An acidic helix beside a patch of hydrophobic side chains and an exposed strand edge poses a mixed chemical problem: a binder has to accommodate carboxylates, cover nonpolar surface and satisfy backbone groups all at once. The target here was a PqqD family protein from Bacillota, possibly a single domain of it, and the binder was a 121-residue nanobody. Nothing was measured in an experiment; all structures and binding effects were computational predictions.

Target sequence: MYKLNSNFKVDYVGSQIYLRSNSSINGQAVLLNESSQLIVKLLEIGADINQLAQALAKEYALELQDAKSDILDFVQELMEAGLVEALD

Starting nanobody: QVQLQESGGGLVQAGGSLRLSCAASGRTFILSVMGWYRQAPGKERELVATISRSELIIYADSVRGRFTIARDNAKNTVYLQMNSLNPEDTAVYYCNAKDRDDETGIITAYWGQGTQVTVSS

In silico complex, binder last:
């Protein structure tokens, strides 16, 4: 189970989506493309790798195995950036 | 062993554009995540952009709307189109690639030697 770190939220500016810090300190922000937005919206409520992979595969007509591999890579990148945390 | 070679850096006037390329050699498999980081003198290395195999993309906010990352999976090559450059973009740009072993989950990271980008005012 993985979830967006509670110190961040998804914001929209025009057609672009940001993950922005909720803190009053100069918050870190990143811009996501459309496919990454789909995944991060699920992470706001919490999801496991299989749920994320199924959503990606369905939306973009990917083979589930390819979607799962890509989700594992993407979630790792988000965790390294401190944007996502693993839940027991 | 995987080696990453950056190219396309150089000197450009403010408002100009550059296109960086990074080709991976020494491997026939498609790398998991590729991306770009930069380091200005006296500063920490910072994220610019990353792209997964199926194009899940993250950009740093500082390059919002100005930089575009793309990859060619058949060539294990990642590109960074940099538009509307300003002097604050001056840095050494490093290519990064990661490969996750599907069986073990072990991640190996690779770094290029860097390419200088200098934006004159």
């Amino acid at each position: 189970m993985y979830k967006l770190n509670s110190n961040f939220k998804v914001d929209y500016v025009g057609s672009q989506i940001y993950l922005r810090s909720n803190s009053s300190i100069n918050g870190q922000a990143v811009l996501l493309n459309e496919s990454s937005q789909l995944i991060v919206k699920l992470l706001e409520i919490g999801a496991d790798i299989n749920q994320l992979a199924q959503a990606l595969a369905k939306e973009y007509a990917l083979e589930l195995q390819d979607a799962k591999s890509d989700i594992l890579d993407f979630v790792q990148e988000l965790m390294e950036a401190g944007l996502v945390e693993a839940l027991d | 062993q995987v080696q990453l070679q950056e190219s396309g850096g150089g000197l450009v006037q403010a408002g100009g554009s550059l296109r960086l390329s990074c080709a991976a050699s020494g491997r026939t498999f498609i790398l998991s995540v590729m991306g770009w980081y930069r380091q200005a003198p006296g500063k920490e290395r910072e994220l610019v952009a990353t792209i997964s195999r199926s194009e899940l993309i993250i950009y740093a906010d500082s390059v919002r709307g100005r930089f575009t990352i793309a990859r060619d999976n058949a060539k294990n090559t990642v590109y960074l189109q940099m538009n509307s450059l300003n002097p604050e973009d001056t840095a050494v740009y490093y290519c990064n690639a990661k490969d996750r072993d599907d069986e073990t989950g072990i991640i190996t990271a690779y770094w290029g030697q860097g390419t200088q980008v200098t934006v004159s005012s």

Residues were numbered sequentially along each chain, without an antibody numbering scheme. At the start, the binder's CDR2 ran from target D70, across a hydrophobic patch around F74, to the strand at L31. Its CDR1 and CDR3 faced the helix carrying D73, E77 and E80. Every change named below was made in the binder.

Trial 1 made R100Y and I107L in CDR3, for a large predicted loss. R100 had formed a salt bridge with target D73, hydrogen-bonded to S69 and lain against L72, while I107 had touched Q76. Tyrosine could not supply that charge, but the variant had no reliable pose from which to read new contacts.

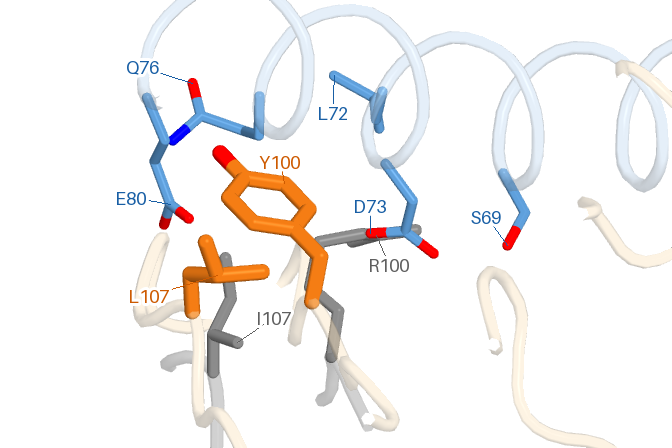
R100Y and I107L near target S69, L72, D73 and Q76, with old side chains gray, new ones orange and target residues blue. Only one of the repeated predictions is pictured each time, with dashes for its possible hydrogen bonds; only those that persist from model to model count as bonds in the text.

Trial 2 combined S54H in CDR2 with K98R in CDR3 and was computed to be favorable. Position 54 traded its side-chain hydrogen bond to target D70 for packing against L62, D66 and D70, keeping its backbone bond. R98 bridged only to E80, where lysine had also reached E77, and binder T50 now hydrogen-bonded to E77. The broader surface of the histidine ring may have helped, though neither change was tested alone. This became the best design so far.

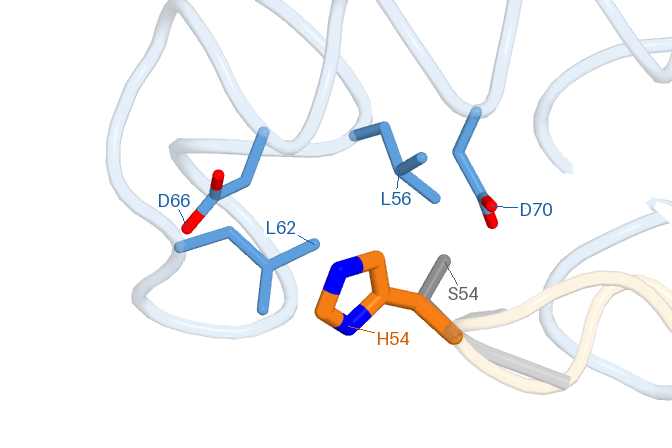
S54H beside target L62, D66 and D70.

In trial 3, L56Y in CDR2 and I107M were computed to be strongly unfavorable. Binder L56 had nestled among target S35, S36, L56, D70 and F74. Tyrosine reached I39 but left S36, and binder S52 and R53 lost hydrogen bonds to D70, suggesting that the bulkier ring displaced the loop. M107 added contact with D73.

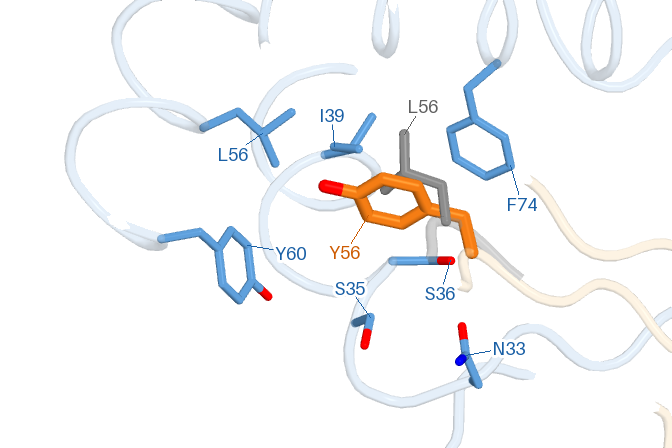
L56Y among target S35, S36, I39, L56 and F74.

Trial 4 paired I58Y in CDR2 with R100N and gave a large predicted loss. I58 had rested on target V30 and F74, and R100 had engaged S69, L72 and D73. No dependable pose emerged, so crowding by tyrosine and removal of the charge both remained possible causes.

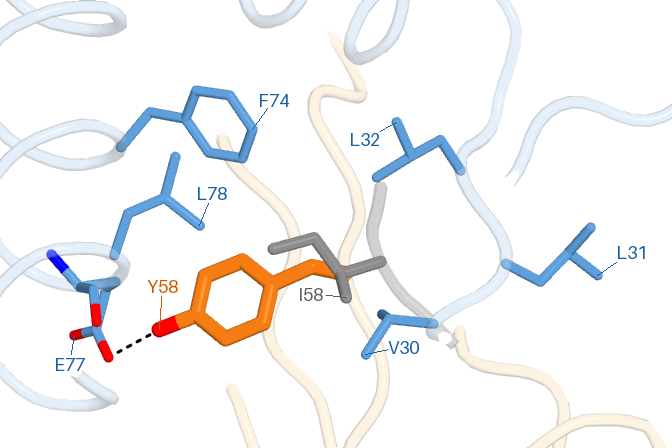
I58Y near target V30, L32 and F74.

Trial 5 introduced S32I in CDR1 with T50H, S52H and R53V in CDR2, a set computed to be very unfavorable. I32 packed on target D73, and H50 kept threonine's contacts with E77. H52 gave up the hydrogen bond to D70 for contacts with D73, F74 and E77. V53 only grazed D70, whereas arginine had bonded to S69, D70 and D73. The added packing apparently could not replace those polar links.

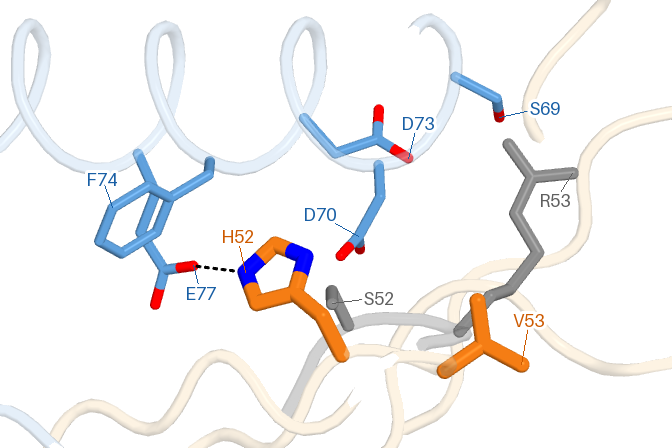
S52H and R53V facing target S69, D70, D73, F74 and E77.

A large predicted loss followed S32A, S52E, L56F and Y59F in trial 6. E52 replaced a hydrogen-bond donor with a negative charge beside target D70, a likely repulsion. F56 reached I39 but lost S36 and D70. A32 packed on D73, and F59 in CDR2 preserved tyrosine's contacts with target L31.

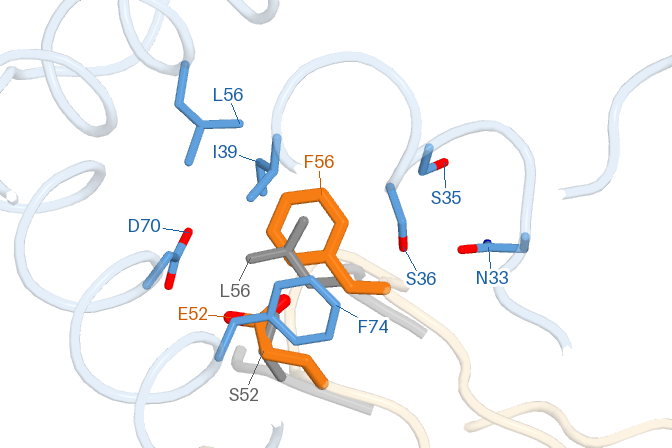
L56F and S52E near target S35, I39, D70 and F74.

Trial 7 made L31P and V33A in CDR1 with R98K and E103Y in CDR3, and was computed to be unfavorable. Position 33 moved its packing from target D73 to E77, and K98 bridged to both E77 and E80, while binder T50 lost E77. Binder positions 31 and 103 had no lasting target contact before or after, so the contacts gave no clear explanation.

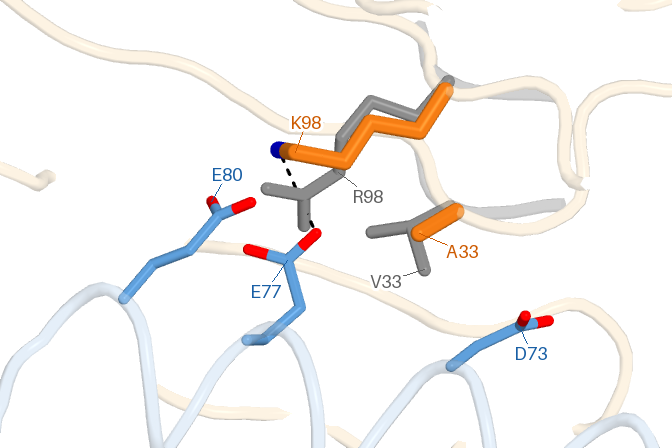
R98K and V33A beside target D73, E77 and E80.

For trial 8, S52A and R53S brought a large predicted loss. Alanine lacked the hydroxyl that had bonded to target D70 and made no stable contact. S53 hydrogen-bonded to D70 but lost arginine's links to S69 and D73. New hydrogen bonds from binder S32 and H54 seemed insufficient to compensate.

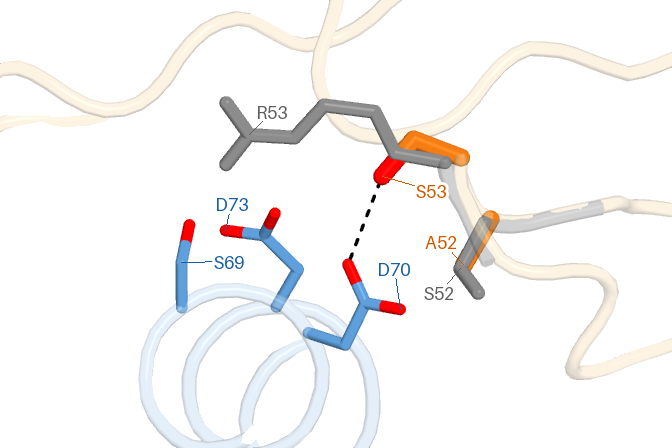
R53S and S52A near target S69, D70 and D73.

Trial 9, H54K with I107F, was computed to be unfavorable. Lysine kept the contacts with target D66 and D70 but lost L62, and formed no salt bridge despite its acidic neighbors. F107 touched D73 as well as Q76. The flexible chain may have fitted less well than histidine, though the phenylalanine could also have been responsible.

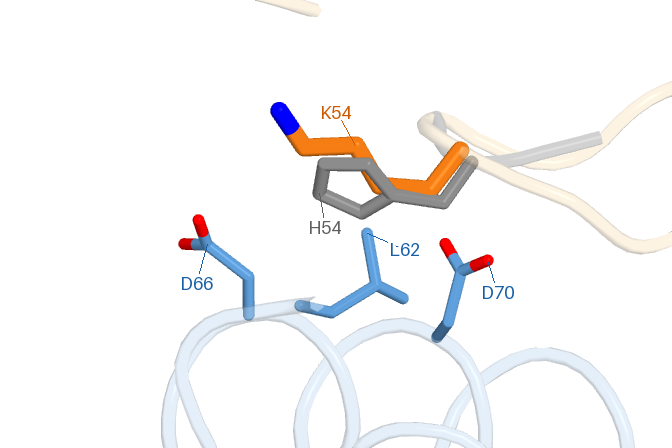
H54K beside target L62, D66 and D70.

Trial 10 combined S32R, V33A, H54N and R98K, with essentially no predicted change. Where serine had only brushed target D73, R32 formed a salt bridge and also hydrogen-bonded to S69, but binder R100 lost its own bridge to D73. A33 packed on E77, and K98 paired with E77 and E80. N54 kept L62, lost D66 and added a hydrogen bond to D70. These exchanges seemed to balance, and the trial 2 design stayed in place.

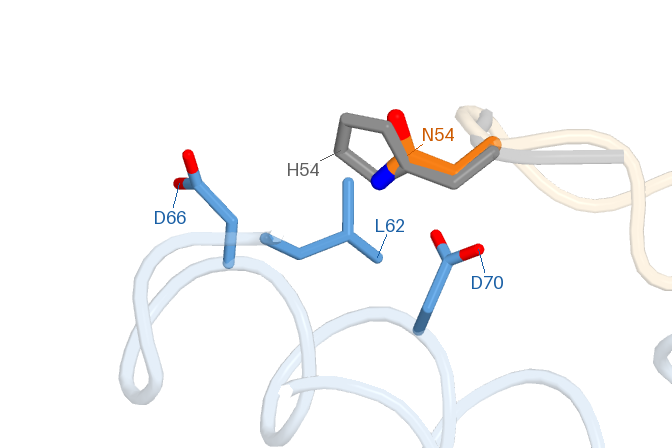
H54N beside target L62, D66 and D70.

Trial 11 made S32R, V33A, Y59M and R98K and gave a predicted gain. R32 again took over target D73 from binder R100, with A33 against E77 and K98 bridging E77 and E80. M59 lost tyrosine's packing on target L31 but kept the backbone-to-backbone hydrogen bond, and binder I58 extended its packing to E77 and L78. The variant differed from trial 10 only in having H54 and M59, so the advantage over that trial lay in one or both. It became the best design so far, with all four changes carried forward.

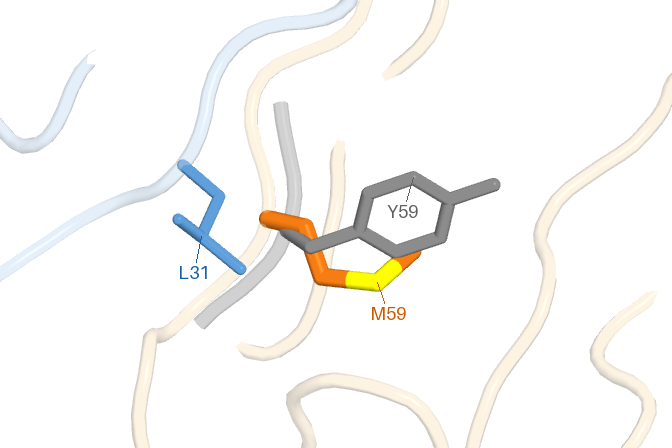
Y59M next to target L31.

In trial 12, A33R with E55D, L56A and I57V in CDR2 was computed to be strongly unfavorable. R33 simply packed on target E77, as alanine had. D55 lost the backbone bond to S35, A56 withdrew from the pocket at F74, and V57 lost the backbone bonds to N33 and S36. Shortening three consecutive side chains probably loosened the loop, whose S52 also let go of D70.

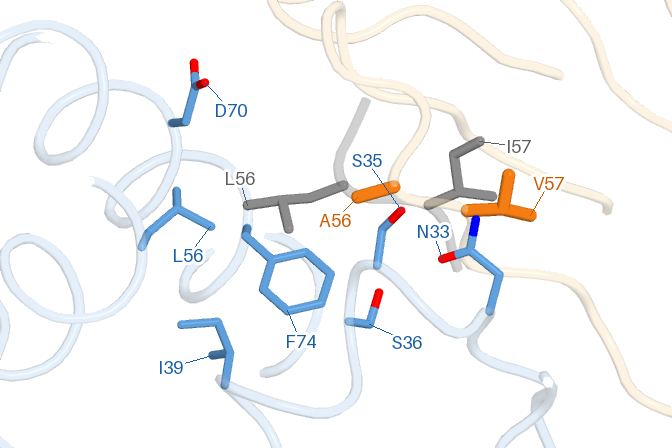
L56A and I57V near target N33, S35, S36 and F74.

Trial 13 introduced R32L, L56T, I58V and R100K, and the predicted loss was large. The changes removed the charge paired with target D73 and shrank both residues covering F74; R100 had by then been only skimming L72. With no trustworthy pose, the causes could not be separated.

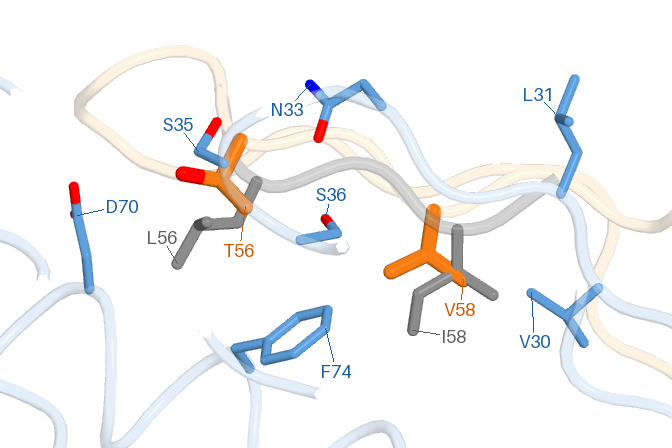
L56T and I58V near target V30, S35, S36 and F74.

A33R, H54S, E55D and M59Y together gave a predicted loss in trial 14. R33 gained a salt bridge with target E77, Y59 recovered packing on L31, and D55 kept the backbone bonds to N33 and S35. However, S54 exchanged packing on L62 and D70 for a hydrogen bond, and binder R53 lost its bonds to D70 and D73. Those losses plausibly outweighed the new ion pair.

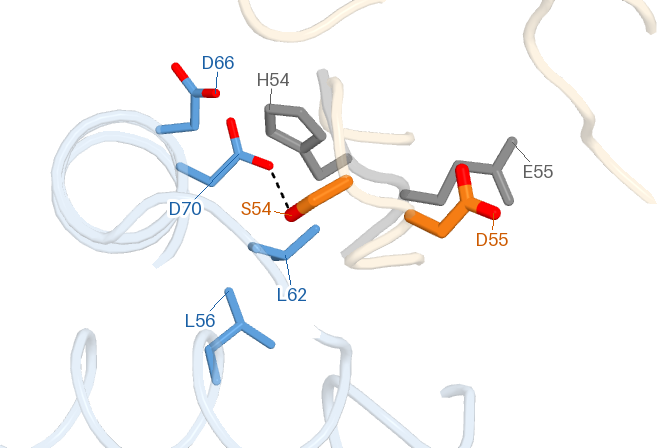
H54S and E55D near target L62, D66 and D70.

Trial 15 made T28S, L31F and A33R in CDR1, plus M59Y, and was computed to be very unfavorable. Binder positions 28 and 31 still made no consistent target contact, and Y59 packed on target L31. R33 again bridged to E77 while binder R53 lost D70 and D73, suggesting that a long side chain at 33 interfered with CDR2.

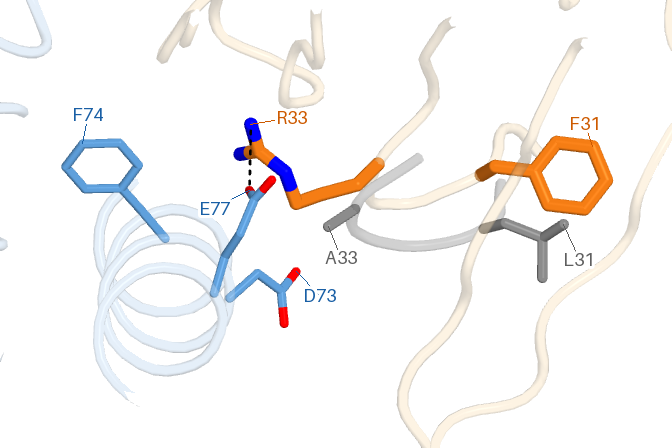
A33R and L31F, with target D73, F74 and E77.

Trial 16 changed CDR2 with T50R, H54N, E55N and L56M, producing a large predicted loss. R50 added a salt bridge to target E77, but the pose shifted. N54 left L62 and bonded to S35 and D70, N55 lost S35, and M56 retained only S35 and F74 of leucine's partners. Binder S52 also lost D70, so the loop appeared to have slipped from its seat.

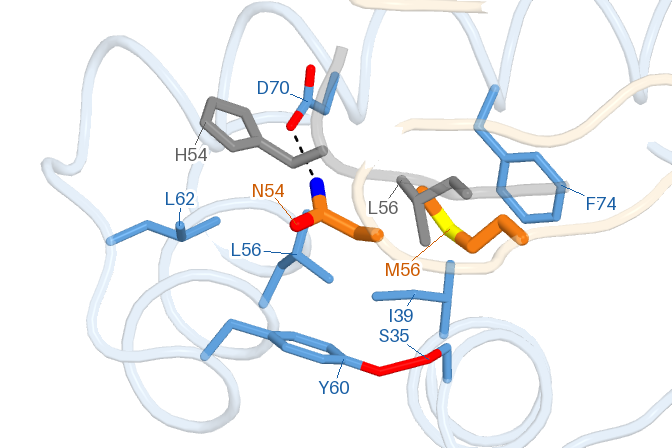
L56M and H54N near target S35, L62, D70 and F74.

In trial 17, A33P and I58V were computed to be unfavorable. P33 touched target D73 in addition to E77, while binder R53 lost its bridge to D73. V58 kept V30, L32 and F74 but no longer reached E77 or L78. Either the missing methyl group or the rigid proline could have accounted for the result.

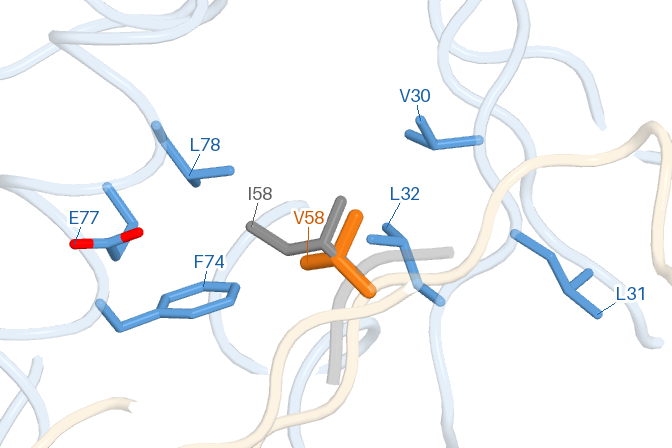
I58V against target V30, L32, F74, E77 and L78.

The best design overall came from trial 11, with a confidently modelled interface and a large predicted gain over the start. It carried S32R, V33A, S54H and Y59M, with position 98 back to lysine.

Final nanobody: QVQLQESGGGLVQAGGSLRLSCAASGRTFILRAMGWYRQAPGKERELVATISRHELIIMADSVRGRFTIARDNAKNTVYLQMNSLNPEDTAVYYCNAKDRDDETGIITAYWGQGTQVTVSS

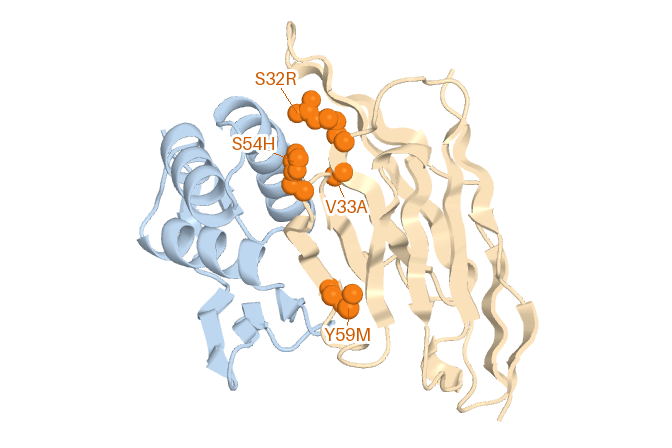
The final complex, with the target pale blue, the binder pale orange and side chains that differ from the start as orange spheres.

The predictions favored a binder anchored through CDR2, although changes always came in groups and single-position preferences remained inferences. Binder L56 and I58 supplied medium-sized aliphatic side chains around target F74. The backbone of binder residues 55, 57 and 59 bonded to target S35, N33, S36 and L31, and framework D61 and R64 extended the interface to A29 and Y18. Target D70 was best served by a small hydrogen-bond donor at binder position 52, with histidine at 54 covering L62. Along the acidic helix, the favored arrangement placed binder R32 and R53 at D73, K98 at E77 and E80, and a small residue at 33.

The predictions argued against aromatic or shorter side chains at binder positions 56 and 58, a negative charge beside target D70, and replacing binder R53. Every variant that replaced binder R100 lacked a reliable pose, making it prudent to keep despite its faint final contact. Extra positive charge was not enough in itself: arginine at binder position 33 or 50 could reach target E77, but only in designs with disturbed CDR2 contacts and a predicted loss.